The target was ribonuclease P protein component 4.

Target sequence: MRRNRGKKPEHQIRIAKERILILFDEAAKMVKEDSALANRYVALARKIGMRYNVRLPTNLKRKVCKYCKAFLQPGVTSSVRLKNGCVRVKCFNCNKMIFYPLRQRDK

Starting nanobody, numbered sequentially along the chain: EVKLVESGGGLVQPGGSLRLSCAASGSISSFFLIGWYRQTPGKQRDLVADIVPGFPPSYGDSVKGRFTISRDNTKNTVYLQMNSLKPEDTAVYYCYGLRIRYGSYWGQGTQVTVSS

Structure prediction before any mutation:
């Protein structure tokens, strides 16, 4: 009985991941018209992730400002520059800079 | 094709109540998220309430404790019970939903006017 617990958590996790992707897609469609609504969509996606213990993939995690939690879309709510092997993202909502390494830090 | 149709708006005195209905032409259970937004003259839409299965309903700060969202899957309808209405609740109320793989849906809106 308890060995079949993976089927229910796996099903719920799969649904949660799909819902998270949909919310980020809808945020991207909305952000030029209403950035506050786009921010609400990604906030809901983060709540879903916390409830079902689903980590956001790195590519989605980087679409949310780590300081103010705004949805980041290059050319709309953020700017993105590449310099010295580093991705530099400026959030237009809070004006803070976020830095990501361009290459993997494998050791 | 799924459509959302609002009803139940109208003119009401401060302190009064209204119940809005949002009927879906397809199965309401197919909505990942469904709820209500409102827009006052001047353009910004504000969250009123929404339902996401597996979570408590979410409410906008200005309506918490006064408004209640519910849904009835057998009637394919979402309700917004609005109590203790205030003039600042005057707005067009839109039913809104997201469906997995199909995107977002908006109703045409229903006017709520709270006259002082």
């Amino acid at each position: 009985m308890r060995r079949n617990r993976g089927k229910k958590p796996e099903h719920q996790i799969r649904i949660a991941k799909e819902r998270i992707l949909i919310l980020f897609d809808e945020a991207a469609k909305m952000v030029k018209e209403d950035s506050a609504l786009a921010n609400r969509y990604v906030a809901l996606a983060r709540k879903i992730g916390m409830r079902y213990n689903v980590r956001l993939p790195t590519n989605l995690k980087r679409k949310v400002c780590k300081y103010c939690k705004a949805f980041l879309q290059p050319g709309v709510t953020s700017s993105v520059r590449l310099k010295n092997g580093c991705v530099r993202v400026k959030c237009f909502n809070c004006n803070k800079m976020i830095f990501y390494p361009l290459r993997q830090r494998d050791k | 094709e799924v459509k959302l149709v609002e009803s139940g708006g109208g003119l009401v005195q401060p302190g009064g109540s209204l119940r809005l209905s949002c009927a879906a032409s397809g199965s309401i259970s197919s909505f990942f998220l469904i709820g209500w937004y409102r827009q006052t003259p001047g353009k910004q839409r504000d969250l009123v309430a929404d339902i996401v299965p597996g979570f408590p309903p979410s409410y906008g700060d200005s309506v918490k404790g006064r408004f209640t969202i519910s849904r009835d899957n057998t009637k394919n309808t979402v309700y917004l019970q609005m109590n203790s209405l205030k003039p600042e609740d005057t707005a067009v109320y839109y039913c809104y939903g997201l469906r997995i793989r199909y995107g977002s849906y908006w109703g045409q809106g229903t006017q709520v006017t709270v006259s002082s």

Nothing was tested at the bench; all structures and effects on binding are a model's predictions.

## Round 1: Gly103

The starting design served as the first reference. It received phenylalanine in place of Gly103, a CDR3 residue that only grazed the target's Glu26. The mutation seemed to diminish predicted affinity, and it was dropped.

The variant could not be placed on the target with confidence. A bulky ring may have been hard to accommodate beside a carboxylate, or the loop may have needed some of glycine's flexibility.

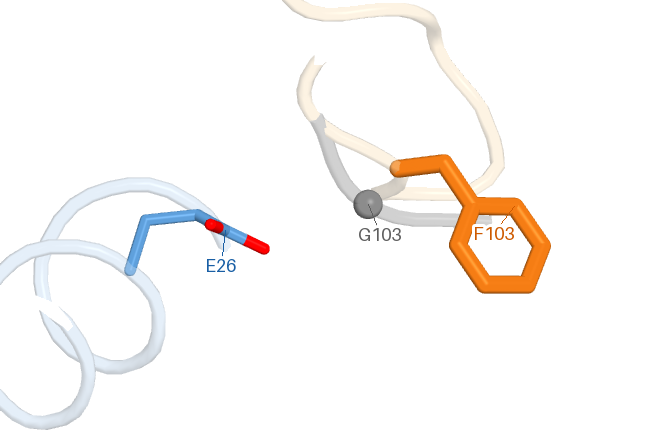
Phenylalanine (orange) in place of Gly103 (gray), with the target's Glu26 (blue). The close-ups each come from a single predicted structure, whose polar contacts are dashed; the text follows the consensus of the predictions, so the two can differ.

## Round 2: Asp50, Phe55 and Tyr96

This round combined glycine in place of Asp50 and tyrosine in place of Phe55, both in CDR2, with lysine in place of Tyr96 in CDR3. Asp50 had brushed the target's Arg40, and Phe55 had rested against its Lys47, Ile48, Arg51 and Tyr52. Tyr96 had packed against and hydrogen-bonded to the target's Tyr41. The variant was predicted to perform worse than the reference and was set aside.

No reliable pose emerged. Losing an aromatic partner for Tyr41 or an acid near Arg40 could have been costly, but no single mutation could be blamed.

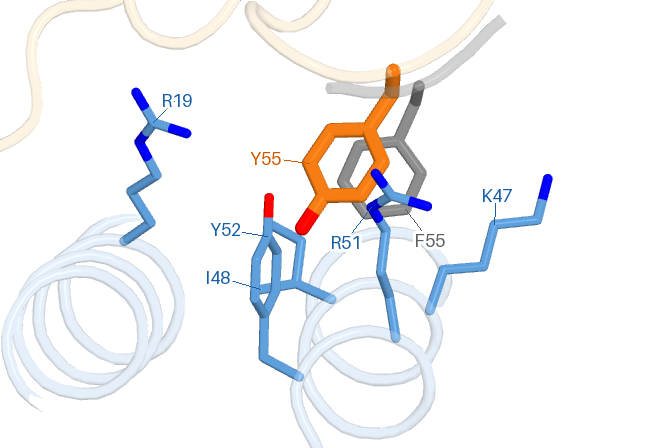
Tyrosine in place of Phe55, overlaid on the earlier design's pose, with the target's Lys47, Ile48, Arg51 and Tyr52.

## Round 3: Phe32

In CDR1, Phe32 lay against the target's Arg19, Leu23 and Ile48. With serine in place of Phe32, modelled affinity decreased, so the phenylalanine stayed.

The variant's position on the target was uncertain. Leucine, isoleucine and the aliphatic stem of arginine offer a largely nonpolar surface, which a small hydroxyl-bearing side chain would probably cover poorly.

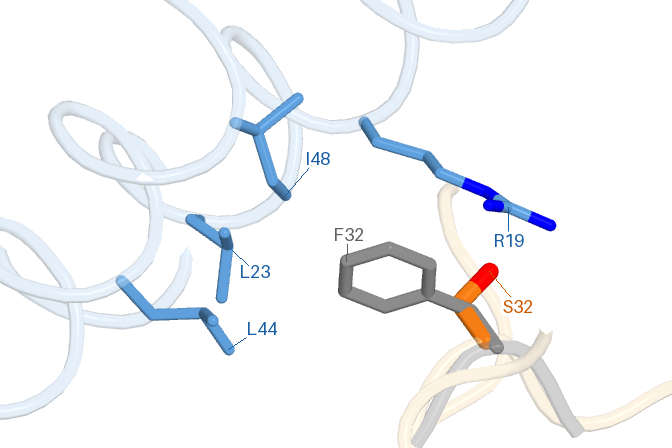
Serine in place of Phe32, overlaid on the earlier design's pose, with the target's Arg19, Leu23, Leu44 and Ile48.

## Round 4: Gly103

Next came asparagine in place of Gly103, at the edge of the target's Glu26. Our calculations indicated that the mutation was about neutral toward complex formation, and the reference was unchanged.

The pose was too uncertain to assign contacts. Since asparagine was tolerated where phenylalanine was not, side-chain size may have mattered more than glycine itself.

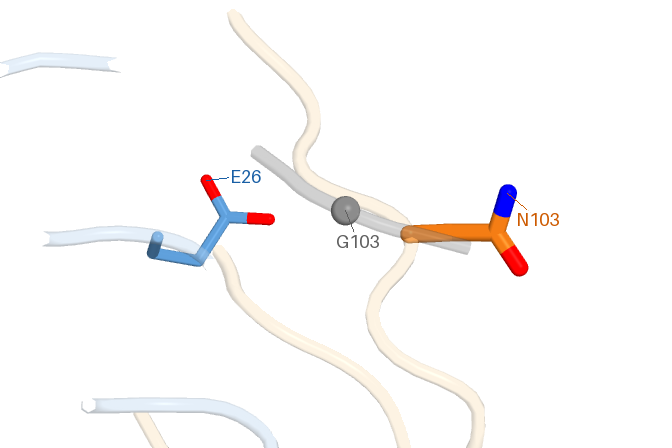
Asparagine in place of Gly103, with the target's Glu26.

## Round 5: Ile100

The binder received asparagine in place of Ile100, a CDR3 residue that had packed against the target's Ile22. In predicted binding, this made it far superior to the reference, which it replaced.

The pose shifted, and Asn100 both packed against and hydrogen-bonded to the target's Glu18 and Arg19. The backbone of the binder's Arg101 also bonded to Glu18, while its framework Gln44 reached the backbone of the target's Glu33. An amide can donate a hydrogen bond to glutamate and accept one from arginine, so it probably suited this charged stretch of helix better than a hydrocarbon did. The new pose may also have contributed.

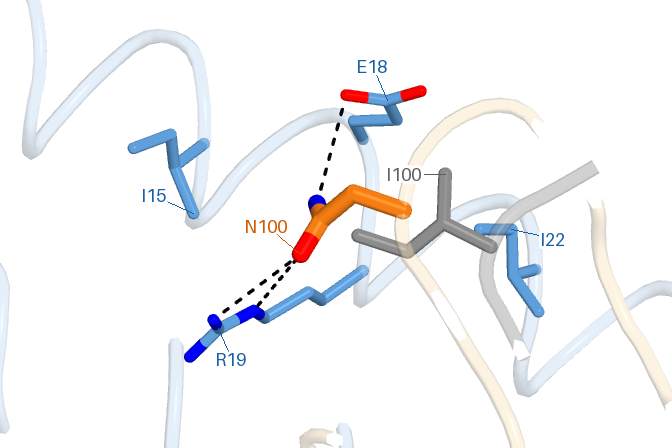
Asparagine in place of Ile100, with the target's Ile15, Glu18, Arg19 and Ile22.

## Round 6: Phe55

The mutation was leucine in place of Phe55, whose ring now contacted the target's Leu44, Lys47, Ile48 and Arg51. It seemed to lower computed affinity and was not kept.

Of those partners, Leu55 retained only Arg51, and the binder's Asn100 lost its hydrogen bond to Glu18. The binder's Leu33, Gln44 and Leu98 gained packing against the target's Leu44, Asp34 and Leu23, respectively, evidently without compensating. In this setting, the smaller side chain probably covered too little of the helix.

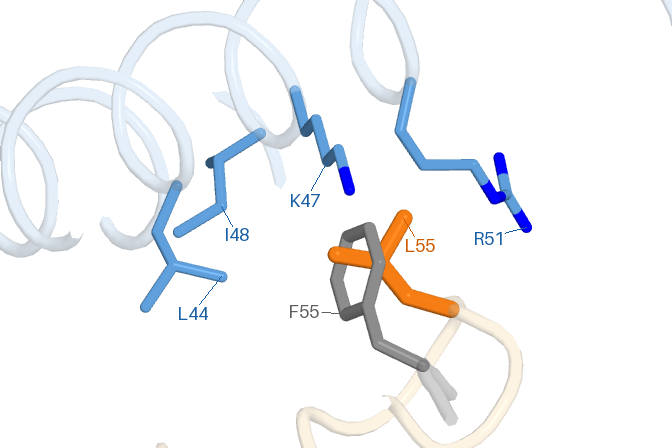
Leucine in place of Phe55, with the target's Leu44, Lys47, Ile48 and Arg51.

## Round 7: Pro53

This round put threonine in place of Pro53, a CDR2 residue in marginal contact with the target's Arg51. The variant was predicted to perform better against the target and became the reference, now carrying Asn100 and Thr53.

Thr53 made only glancing contact with the target's Arg19, so the contacts did not explain the gain. Releasing proline's backbone constraint may have let CDR2 settle more comfortably.

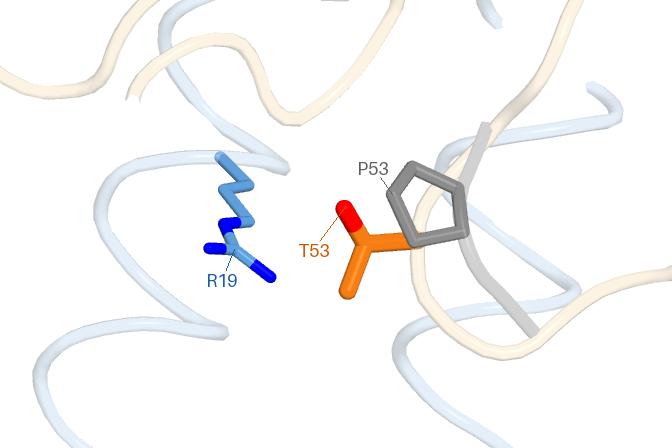
Threonine in place of Pro53, with the target's Arg19.

## Round 8: Asn100

The binder's Asn100 hydrogen-bonded to the target's Glu18, Arg19 and Ile15 backbone, and also packed against Arg19. With glutamine in place of Asn100, expected affinity stayed about where it was, and asparagine was retained.

Gln100 reproduced all of these contacts. The amide group therefore appeared to matter more than the exact length of the side chain.

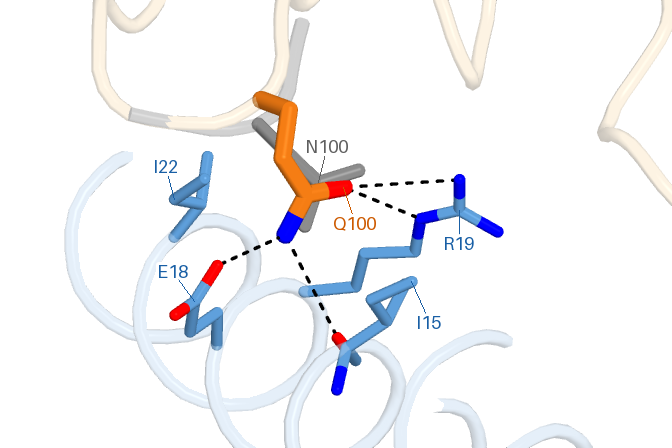
Glutamine in place of Asn100, with the target's Ile15, Glu18, Arg19 and Ile22.

## Round 9: Phe32

The next mutation was aspartate in place of Phe32, which in this reference lay across the target's Arg19, Ile22 and Leu23. Our calculations indicated that it strongly disfavored complex formation, and it was discarded.

No dependable pose was found. Although Arg19 offered an opposite charge, aspartate removed the ring's nonpolar surface and probably put a carboxylate beside Ile22 and Leu23, where shedding its water would be costly.

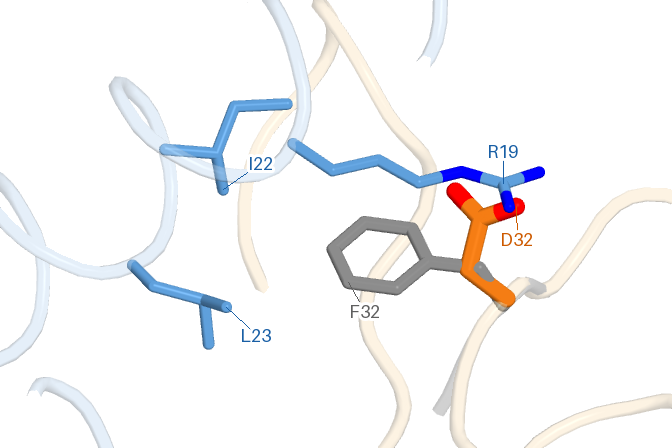
Aspartate in place of Phe32, overlaid on the earlier design's pose, with the target's Arg19, Ile22 and Leu23.

## Round 10: Asp50, Asn100 and Ser104

The variant had proline in place of Asp50, arginine in place of Asn100 and aspartate in place of Ser104. Asp50 had formed a salt bridge with the target's Arg40, and Asn100 had bonded to its Ile15 backbone, Glu18 and Arg19. Ser104, in CDR3, had hydrogen-bonded to the target's Glu26. Together, the mutations made the binder far inferior to the reference in modelled binding, and none was carried forward.

The model settled on no clear pose. Proline could not keep the salt bridge, arginine would bring positive charge toward Arg19, and aspartate would face the like-charged Glu26. Any of these could have hurt, but their effects were not separated.

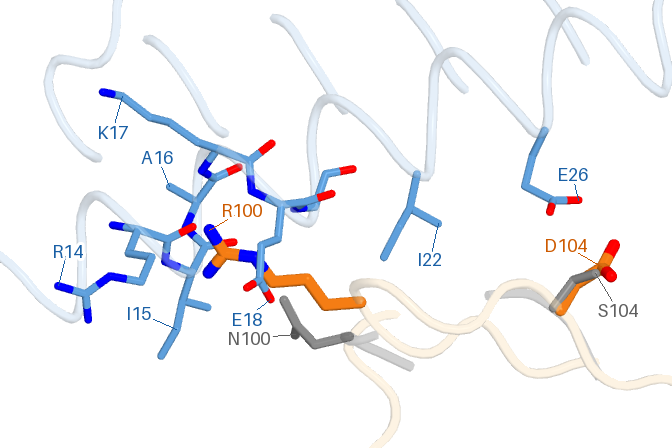
Arginine in place of Asn100 and aspartate in place of Ser104, overlaid on the earlier design's pose, with target residues including Ile15, Glu18, Arg19 and Glu26.

## Round 11: Phe55, Arg101 and Ser104

This round combined leucine in place of Phe55, glycine in place of Arg101 and threonine in place of Ser104. Phe55 had packed against the target's Lys47, Ile48 and Arg51. Arg101, in CDR3, had only skimmed the target's Glu18 and Ile22, and Ser104 had bonded to its Glu26. The combination seemed to enhance predicted affinity, and all three mutations entered the reference.

The pose shifted. Leu55 rested on Lys47 and Arg51, Gly101 made no consistent contact, and Thr104 hydrogen-bonded to both Glu26 and the target's Tyr41. The binder's Leu33 and Val52 gained packing against the target's Leu44 and Ile48, respectively, and its Ser58 bonded to Lys47. Meanwhile, the binder's Tyr96 lost its hydrogen bond to Tyr41, and Asn100 let go of Arg19.

Leucine at position 55 had been unfavorable alone in an earlier reference, so its effect may have depended on context, or the other mutations may have outweighed it. The gain could be credited only to the set.

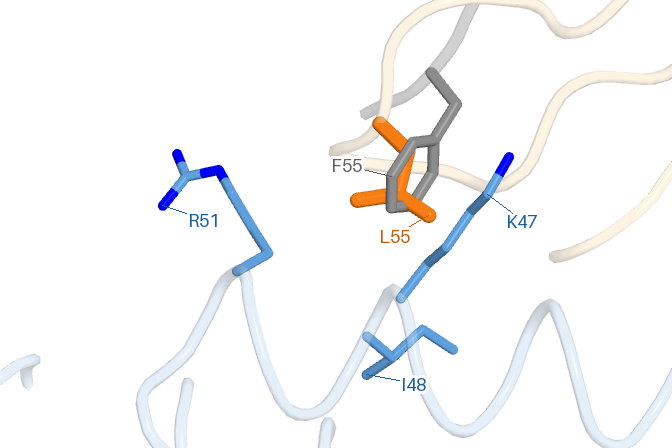
Leucine in place of Phe55, with the target's Lys47, Ile48 and Arg51.

## Round 12: Val52

The binder received tryptophan in place of Val52, a CDR2 residue nestled against the target's Leu44 and Ile48. The variant was predicted to perform far worse than the reference, so valine remained.

It could not be positioned reliably. Both side chains are hydrophobic, which pointed to size as the likely problem: an indole probably did not fit the space that valine occupied.

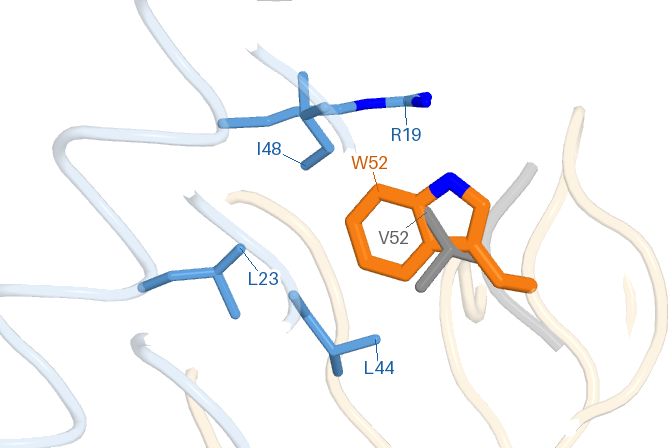
Tryptophan in place of Val52, with the target's Arg19, Leu23, Leu44 and Ile48.

## Round 13: Phe32

The binder's Phe32 still covered the target's Arg19, Ile22 and Leu23. With glutamate in place of Phe32, computed affinity fell sharply, and the mutation was rejected.

Glu32 did form a salt bridge with Arg19, and the binder's Tyr96 and Thr104 gained packing against the target's Leu37 and Met30, respectively. However, the ring's packing was gone, the binder's Val52 left Ile48, and its Leu98 left Ile22 and Leu23. Together with the serine and aspartate results, this suggested that nonpolar coverage here was worth more than charge pairing.

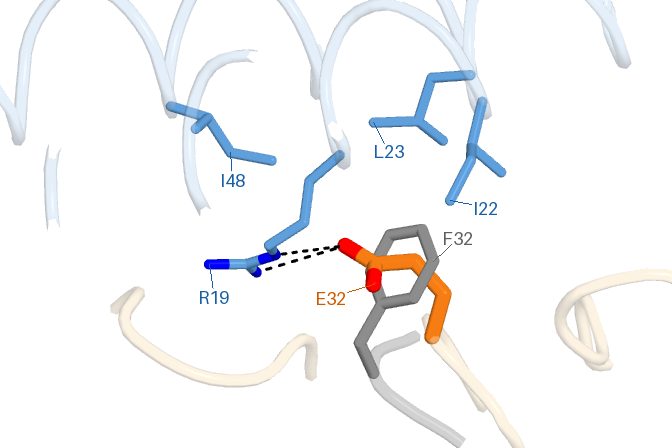
Glutamate in place of Phe32, with the target's Arg19, Ile22, Leu23 and Ile48.

## Round 14: Leu33

The mutation was isoleucine in place of Leu33, a CDR1 residue lying against the target's Tyr41 and Leu44. Our calculations indicated little effect on complex formation, and leucine was kept.

Ile33 held both partners and also reached the target's Leu23. The binder's Tyr96 gained contact with Leu37, while its Leu98 lost Ile22. These changes may have balanced, with the site accepting either shape of a medium-sized hydrophobic side chain.

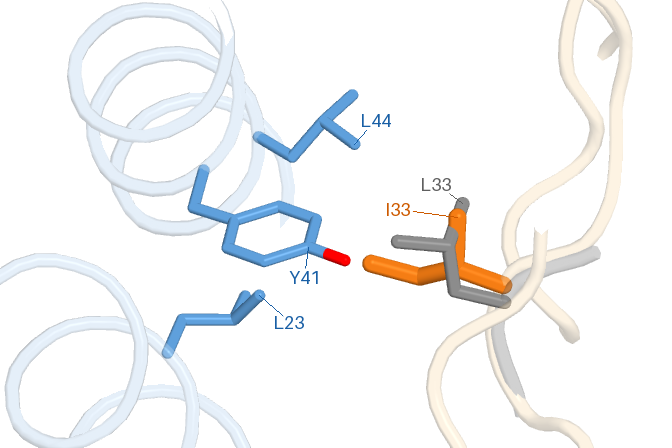
Isoleucine in place of Leu33, with the target's Leu23, Tyr41 and Leu44.

## Round 15: Gly54

This round put lysine in place of Gly54, a CDR2 residue on the fringe of the target's Arg51 and Tyr52. In predicted binding, the variant was inferior to the reference and was not adopted.

Lys54 touched the same residues just as lightly, and the binder's Leu98 lost its packing against Ile22. The local contacts explained little. Repulsion from Arg51 or a loop shape that favored glycine could have been responsible.

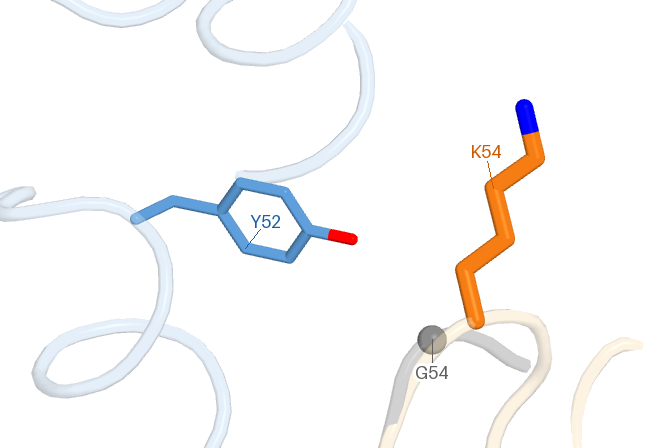
Lysine in place of Gly54, with the target's Tyr52.

## Round 16: Gly103

The binder received arginine in place of Gly103, which remained in faint contact with the target's Glu26. The mutation seemed to weaken modelled affinity, and the reference stood.

Despite its opposite charge, Arg103 formed no salt bridge and only grazed Glu26. The binder's Asn100 regained its hydrogen bond to Arg19 and the Thr104 backbone bonded to Glu26, but its Ser58 lost the bond to Lys47. These exchanges did not clearly explain the decline. As with phenylalanine, a large side chain may simply have suited this loop position poorly.

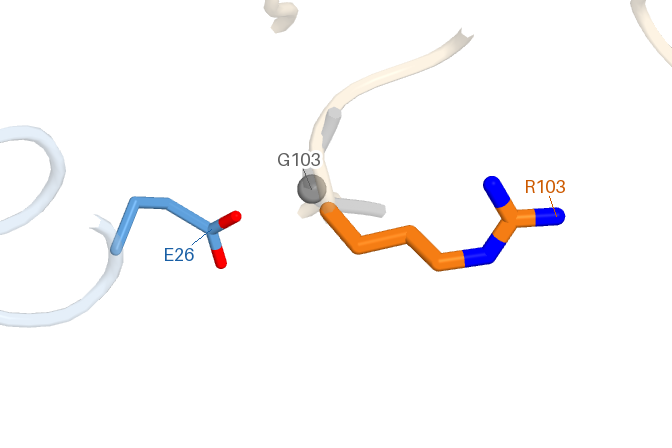
Arginine in place of Gly103, with the target's Glu26.

## The resulting design

The best design was the round 11 variant, which differed from the start by carrying Thr53, Leu55, Asn100, Gly101 and Thr104. Its predicted binding was far better than the starting design's, and its interface was modelled with confidence.

Final sequence: EVKLVESGGGLVQPGGSLRLSCAASGSISSFFLIGWYRQTPGKQRDLVADIVTGLPPSYGDSVKGRFTISRDNTKNTVYLQMNSLKPEDTAVYYCYGLRNGYGTYWGQGTQVTVSS

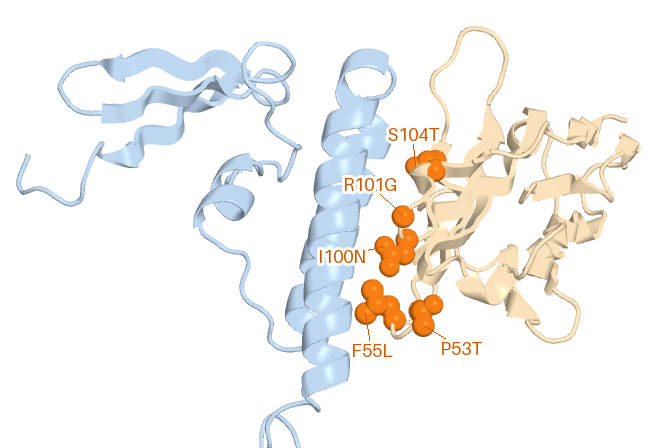
The whole final complex, with the target in pale blue, the binder in pale orange and the side chains that differ from the start as orange spheres.

## What the predictions favored

The predictions favored a hydrophobic center laid across the target's helices. The binder's Phe32 covered Arg19, Ile22 and Leu23, and its Leu98 lay against Ile22, Leu23, Glu26 and Tyr41. Leucine or isoleucine at binder position 33 suited the target's Tyr41 and Leu44, while the compact Val52 fitted Leu44 and Ile48. The binder's Tyr96 added packing against Tyr41. Phenylalanine or leucine at position 55 could cover the target's Lys47 and Arg51, though leucine was favorable only as part of a combination.

Around that center, the predictions favored matched polar groups. The clearest gain came from an amide at binder position 100, near the target's Glu18, where asparagine and glutamine did about equally well. Threonine was preferred to proline at position 53, for reasons the contacts did not reveal. In the final model, the binder's Thr104 bonded to Glu26 and Tyr41, its Asp50 paired with Arg40, and its Ser58 bonded to Arg40 and Lys47, though none was tested alone. The framework also took part, without being varied: Tyr37 and Trp106 packed against the target's Leu37, Leu47 lay against its Arg40, and Arg45 paired with its Asp34.

The predictions disfavored small polar or acidic residues at binder position 32, tryptophan at 52, lysine at 54 and large side chains at 103. A nearby opposite charge on the target was not reason enough to add a charged residue, particularly at the expense of nonpolar packing.